Mutating a minibinder against Paenibacillus exosporium protein C

The binder covered an exposed strand edge on exosporium protein C from Paenibacillus, along with the flanking loops. This surface offered backbone hydrogen-bonding groups, aromatic and aliphatic side chains, and several charges.

Target sequence: MSKVIIDYNSSVVTPIANGVNIPIPTTPAGVSIATTSVYIDPANPASATNRVELTATFGYRSIVGEPEIIVRLWRAGTEIYYALAGDAFNGADEYSLVSLQMIEHAPLGTQNYQLIVENRNPASTARVIGPITFTAIAIGG

Starting 79-residue binder: SRYSLMLNLKDDASGMSEEEIEEILEEALEIALERLMEEYGLSSVSNVKAKYLISMPKDDPNSKVEVQILISAEEEDDN

Computed backbone of the complex, before any changes:
Amino acid sequence: MSKVIIDYNSSVVTPIANGVNIPIPTTPAGVSIATTSVYIDPANPASATNRVELTATFGYRSIVGEPEIIVRLWRAGTEIYYALAGDAFNGADEYSLVSLQMIEHAPLGTQNYQLIVENRNPASTARVIGPITFTAIAIGG
Amino acid sequence: SRYSLMLNLKDDASGMSEEEIEEILEEALEIALERLMEEYGLSSVSNVKAKYLISMPKDDPNSKVEVQILISAEEEDDN
């Protein structure tokens, strides 16, 4: 049985490093740096068995100290993905490119996703400077 | 000379907390350094740097913790 694409959306906030300059707030605060969505059409027979593949890439720069960047994906108000990214041993003044992927089964209807970052090390500072891309593809069948 | 190695690990994550994932990271960093030194026959190193990502899907009961570490260091001269 063939797989079908139910929906696809992407957000390219900036395709280049230094295309943005977003301070990463200290935990428990976070900032949404990108959003995307898919419509899981209830009328599509393939929607019952859907898989939504989420892919994101963002670049950040550590400024002071050794930031510990929590990366979360939310579907509406539900956290569906957690990651911790950073530099160890000597992390100040570094640029890092984070890429992540996760696959889930989503409810029917419109599903909204957020890419959220926060820094859990209050003795450090970091900024998202780009690139930032965030893509969702819903596949069924 | 500067040497580098990528470490990739997967572990079962059923019921793991964010704090437990972070403990795995600490151990993985030690493993990465040991493997770098073993791979290149290094007895001492300096200027160690590592970039890490440790991740888990939250809503899959069969999720796995994935650890990725790119570690690098310089060989320390004994002279």

The binder's second strand paired with the target edge through backbone hydrogen bonds from A50, Y52, I54, M56 and the following loop residue K58 to target A88, G86, L84, Y82 and I80, respectively. Its first helix lay alongside, reaching target Y82, F89 and R120. All structures and binding outcomes here were computed, and none was measured. Each variant was made from the best design so far, called the reference, and compared with it.

Given M56W, in the second strand, the variant was expected to bind less well than the reference. Tryptophan kept the backbone hydrogen bond to target Y82 and added packing against its ring. However, binder E18 lost its contacts with target R72 and Y82, and binder E22 stopped packing on target R120. The bulky indole may have displaced the neighbouring helix.

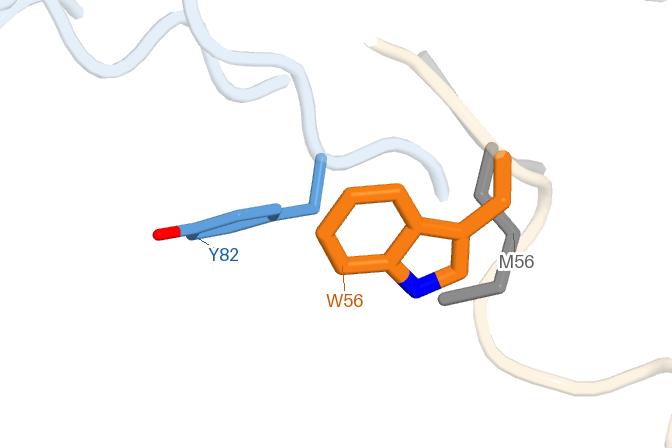
M56W beside target Y82, with the old side chain gray, the new one orange and target residues blue. These views use one predicted model apiece and draw its polar contacts as dashes; the text goes by what most predictions agree on, which may be fewer bonds.

Predicted binding after D59T, in the loop following that strand, was better than that of the reference. Aspartate had rested on target I80 with its negative charge close to target E104. Threonine kept the packing without the charge, which probably relieved repulsion. Binder K58 also gained a salt bridge to target E79, although binder S55 lost its hydrogen bond to target Y81. The D59T design became the reference.

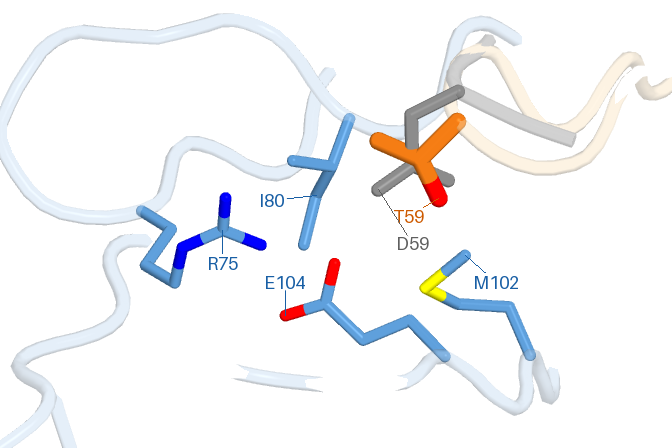
D59T with target R75, I80, M102 and E104.

For S55G, in the second strand, the modelled affinity was about level with the reference. Serine had packed against target Y81 and A83, which glycine only grazed. The K58 salt bridge was lost, while binder P57 settled against target Y81 and binder K51 against target S96, perhaps in compensation. S55 was retained.

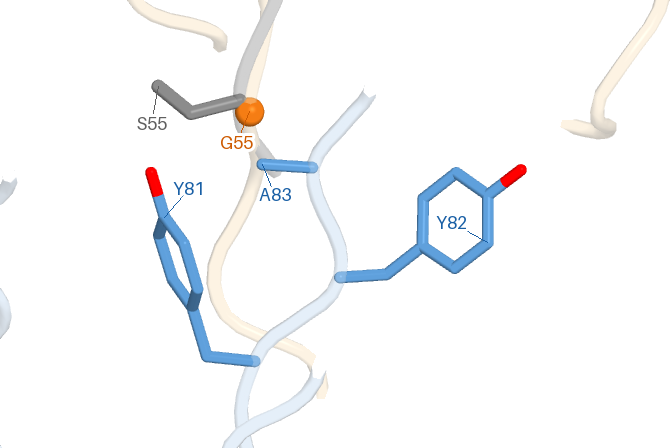
S55G with target Y81, Y82 and A83.

K51P, also in the second strand, was examined next, and it diminished predicted binding. Lysine had formed salt bridges with target D87 and E94 and hydrogen bonds to S96 and the Y95 backbone. Proline made none of these, and a new backbone hydrogen bond from binder A50 to target D87 apparently did not make up for them. Proline also generally fits poorly in strands.

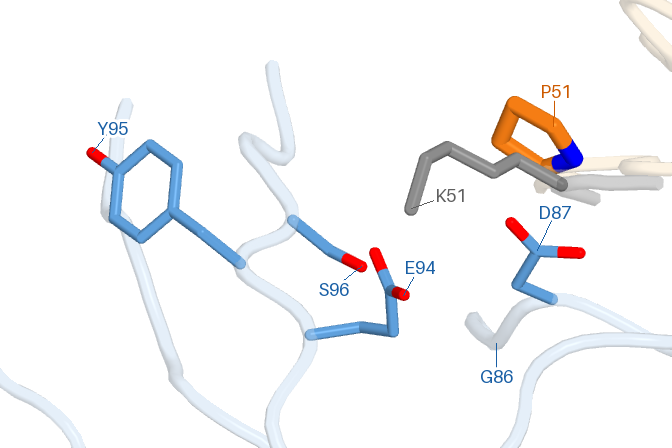
K51P with target G86, D87, E94, Y95 and S96.

Relative to the reference, S55I seemed to disfavor complex formation in the models. Isoleucine kept serine's packing on target Y81 but not on A83. Binder M56 gained contact with target Y82, while binder Y52 lost contact with target A88. Since glycine had been tolerated, the branched side chain may have been too large for the strands to pair comfortably.

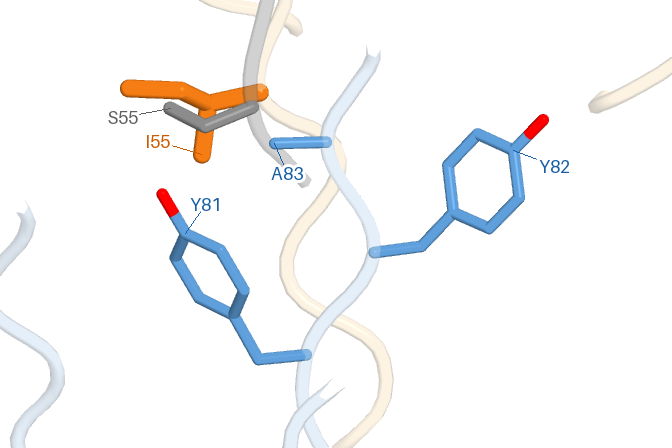
S55I with target Y81, Y82 and A83.

With A50S, early in the second strand, the variant was expected to fall short of the reference. The backbone hydrogen bond to target A88 survived, but serine did not reproduce alanine's packing on target F89, and binder K58 came away from target Y81. A hydroxyl may suit that aromatic ring poorly, though these contacts did not establish the cause.

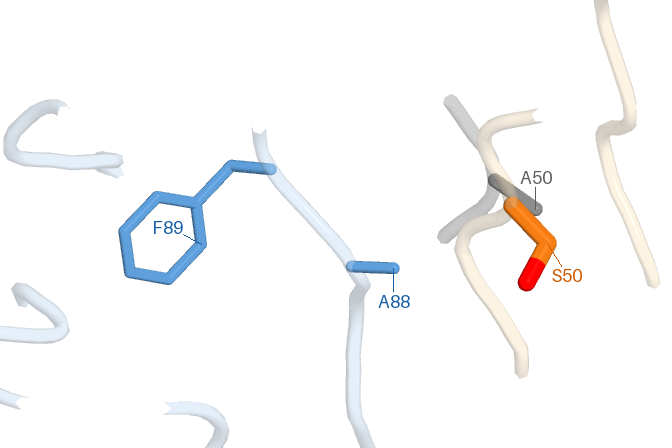
A50S with target A88 and F89.

Computed binding after K51Q was worse than that of the reference. Glutamine can donate hydrogen bonds, yet it only brushed the target around D87, Y95 and S96, and lysine's salt bridges and hydrogen bonds were gone. Polarity alone seemed insufficient at this acidic site.

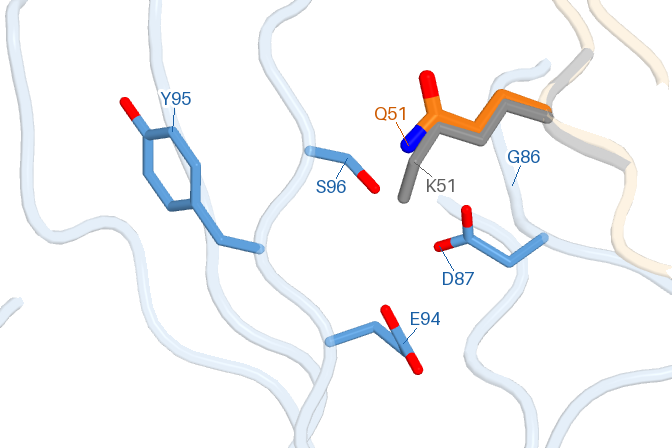
K51Q with target G86, D87, E94, Y95 and S96.

For K51M, the prediction was a looser binder than the reference. Methionine resembles lysine's long, flexible chain without the charged tip, and it made only glancing contact with target G86 and D87. The proline, glutamine and methionine variants had all lost the same polar network, pointing to the ammonium group as the useful feature.

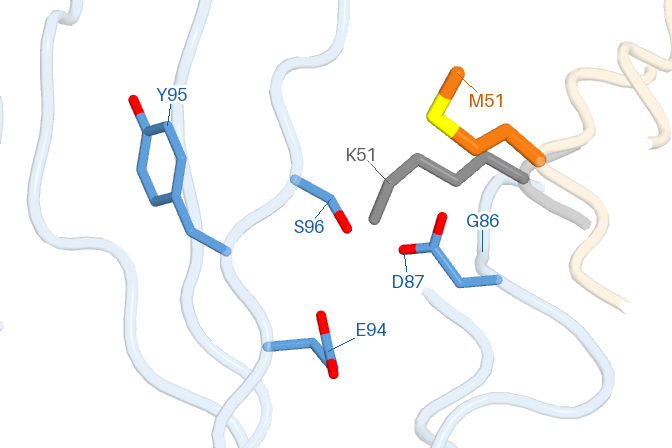
K51M with target G86, D87, E94, Y95 and S96.

P57F, at the end of the second strand, lowered the modelled affinity. Proline had scarcely met target I80, Y81 and M102, whereas phenylalanine packed on Y81 and M102. The adjacent binder K58 lost its salt bridge to target E79, but that had also happened with S55G at no clear cost. Proline's rigidity may have helped to position the loop.

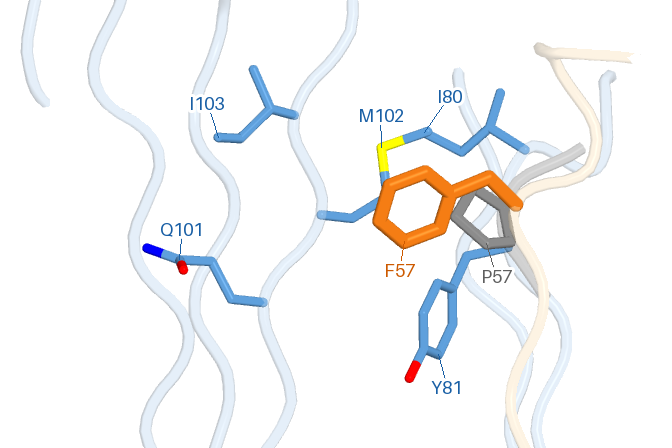
P57F with target I80, Y81, Q101, M102 and I103.

Compared with the reference, E22H in the first helix appeared to leave predicted complex formation about unchanged. Histidine still packed on target R120 and replaced glutamate's salt bridge with a hydrogen bond. Binder E19 took over the charge pairing with R120, which may have buffered the change, while binder K58 lost packing on target Y81 and Y82. E22 was kept.

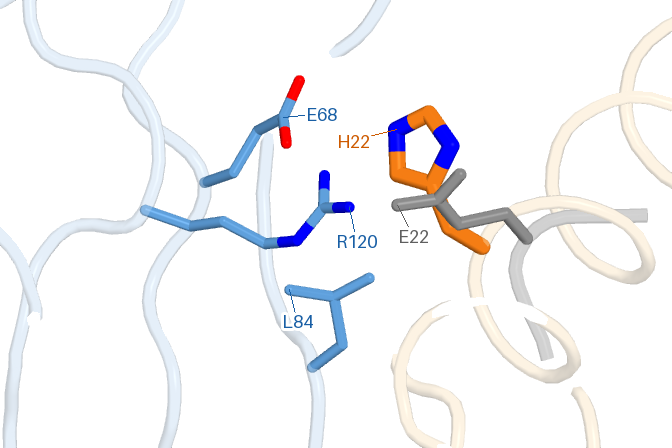
E22H with target E68, L84 and R120.

Given A50N, the variant was expected to roughly equal the reference. Like serine, asparagine kept the backbone bond to target A88 and gave up packing on F89, so that loss alone could not explain the serine result. Here binder K49 gained packing on target A88 and F89, possibly offsetting contacts that binder L29 and V48 lost there. Binder K51 gained packing on target D87 but lost its hydrogen bond to S96. A50 stayed.

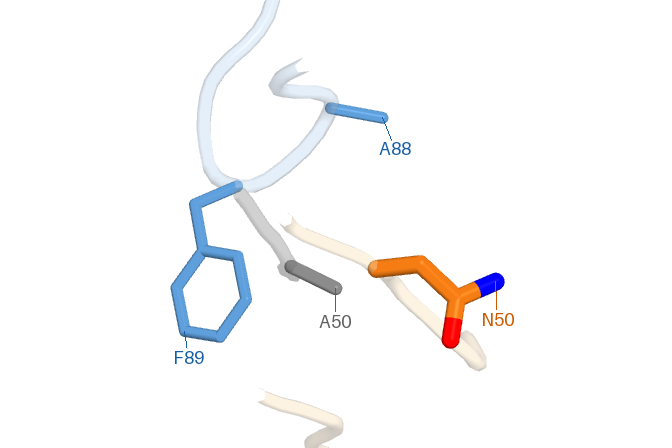
A50N with target A88 and F89.

Binding after K58M, in the loop, was predicted to be weaker than that of the reference. Methionine preserved the packing along target E79 to Y82 and the backbone bond to I80, losing only the salt bridge to E79. This suggested that a positive charge helped near the acidic residue, even though S55G had managed without a steady bridge.

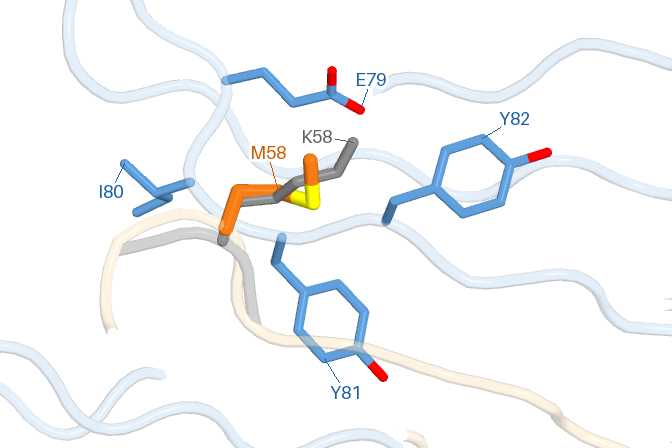
K58M with target E79, I80, Y81 and Y82.

For L25V, in the first helix, the computed outcome was a looser complex than the reference. Both leucine and valine lay at the limit of contact with target L84, so the interface contacts did not explain the result. Valine is shorter and less favorable in helices, and may have disturbed the binder's own packing.

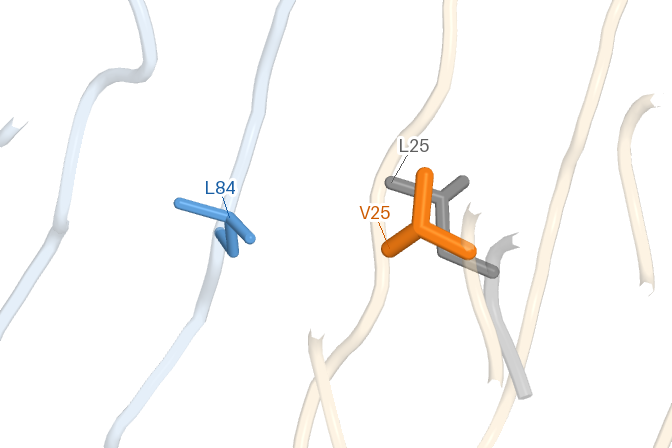
L25V beside target L84.

T59Y was then examined in the loop, and it reduced predicted binding. Tyrosine left target I80, where threonine had rested, to pack on target M102, I103 and E104 and hydrogen bond to the I103 backbone. The new contacts apparently did not repay the move, suggesting that a compact residue against I80 fitted better.

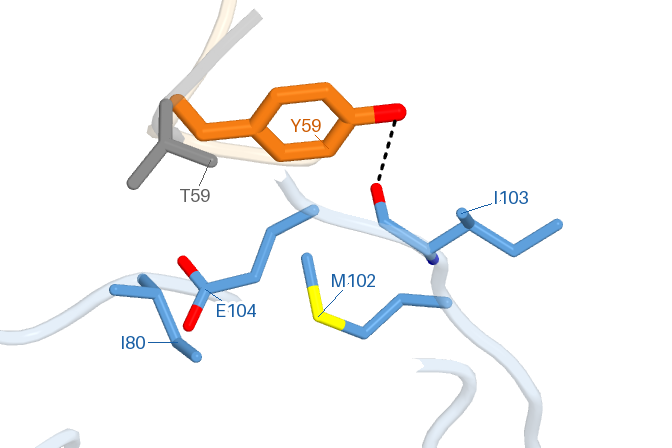
T59Y with target I80, M102, I103 and E104.

Relative to the reference, L33V in the first helix seemed to favor complex formation in the models. Leucine had made no consistent target contact, whereas valine packed on target F89, joining binder L29, V48 and A50 around that ring. Binder K58 lost packing on target Y81. The shorter side chain may have let the helix sit closer to F89. The design carrying D59T+L33V became the reference.

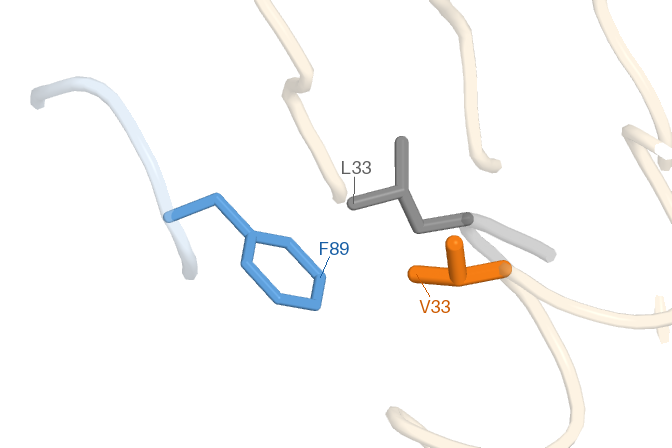
L33V beside target F89.

Given L25F, in the first helix, the variant was expected to bind far less well than the reference. Phenylalanine packed on target L84, which leucine had only skimmed. However, binder V33 lost target F89, binder V48 lost its backbone hydrogen bonds with target N90, and binder E18 sat near the like charge of target E79. The ring probably wedged the helix out of position. With valine also unfavorable, this site seemed sensitive to size and shape.

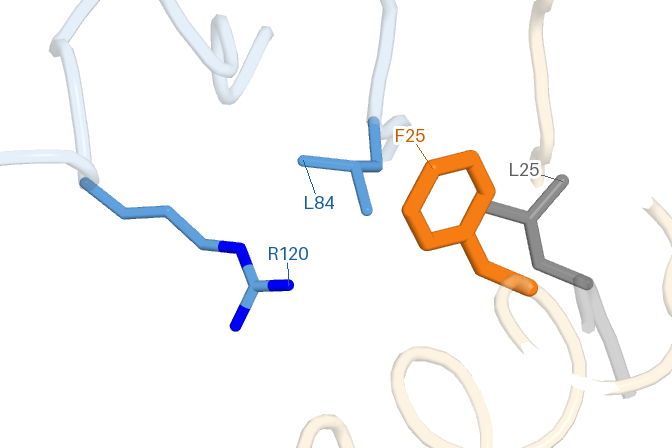
L25F with target L84 and R120.

The best design overall was L33V+D59T, which had a confidently modelled interface and was predicted to bind better than the starting binder.

Final sequence: SRYSLMLNLKDDASGMSEEEIEEILEEALEIAVERLMEEYGLSSVSNVKAKYLISMPKTDPNSKVEVQILISAEEEDDN

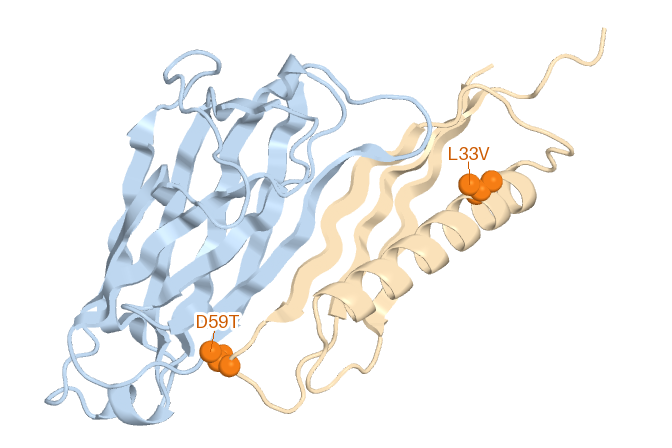
The whole final complex, with the target pale blue, the binder pale orange and side chains differing from the start as orange spheres.

The predictions favored a binder strand paired along target I80 to A88, with further backbone bonds from binder V48 to target N90. Binder Y52 lay across target L84 to A88, and L29, V33, V48 and A50 gave target F89 a compact aliphatic surround. Acidic target sites favored lysine: binder K51 reached target D87 and a second carboxylate (D93 in the final model), and binder K58 paired with target E79. Binder position 59 did best with small, neutral threonine against target I80. Position 55 suited serine or glycine, leucine was preferred at 25 and proline at 57, and target R120 accepted glutamate or histidine at binder position 22.

The models argued against a negative charge near target E104, removal of either lysine, serine at binder position 50 and valine at 25. They also disfavored the bulkier residues tried at binder positions 25, 55, 56, 57 and 59, where added local packing often came at the expense of contacts elsewhere.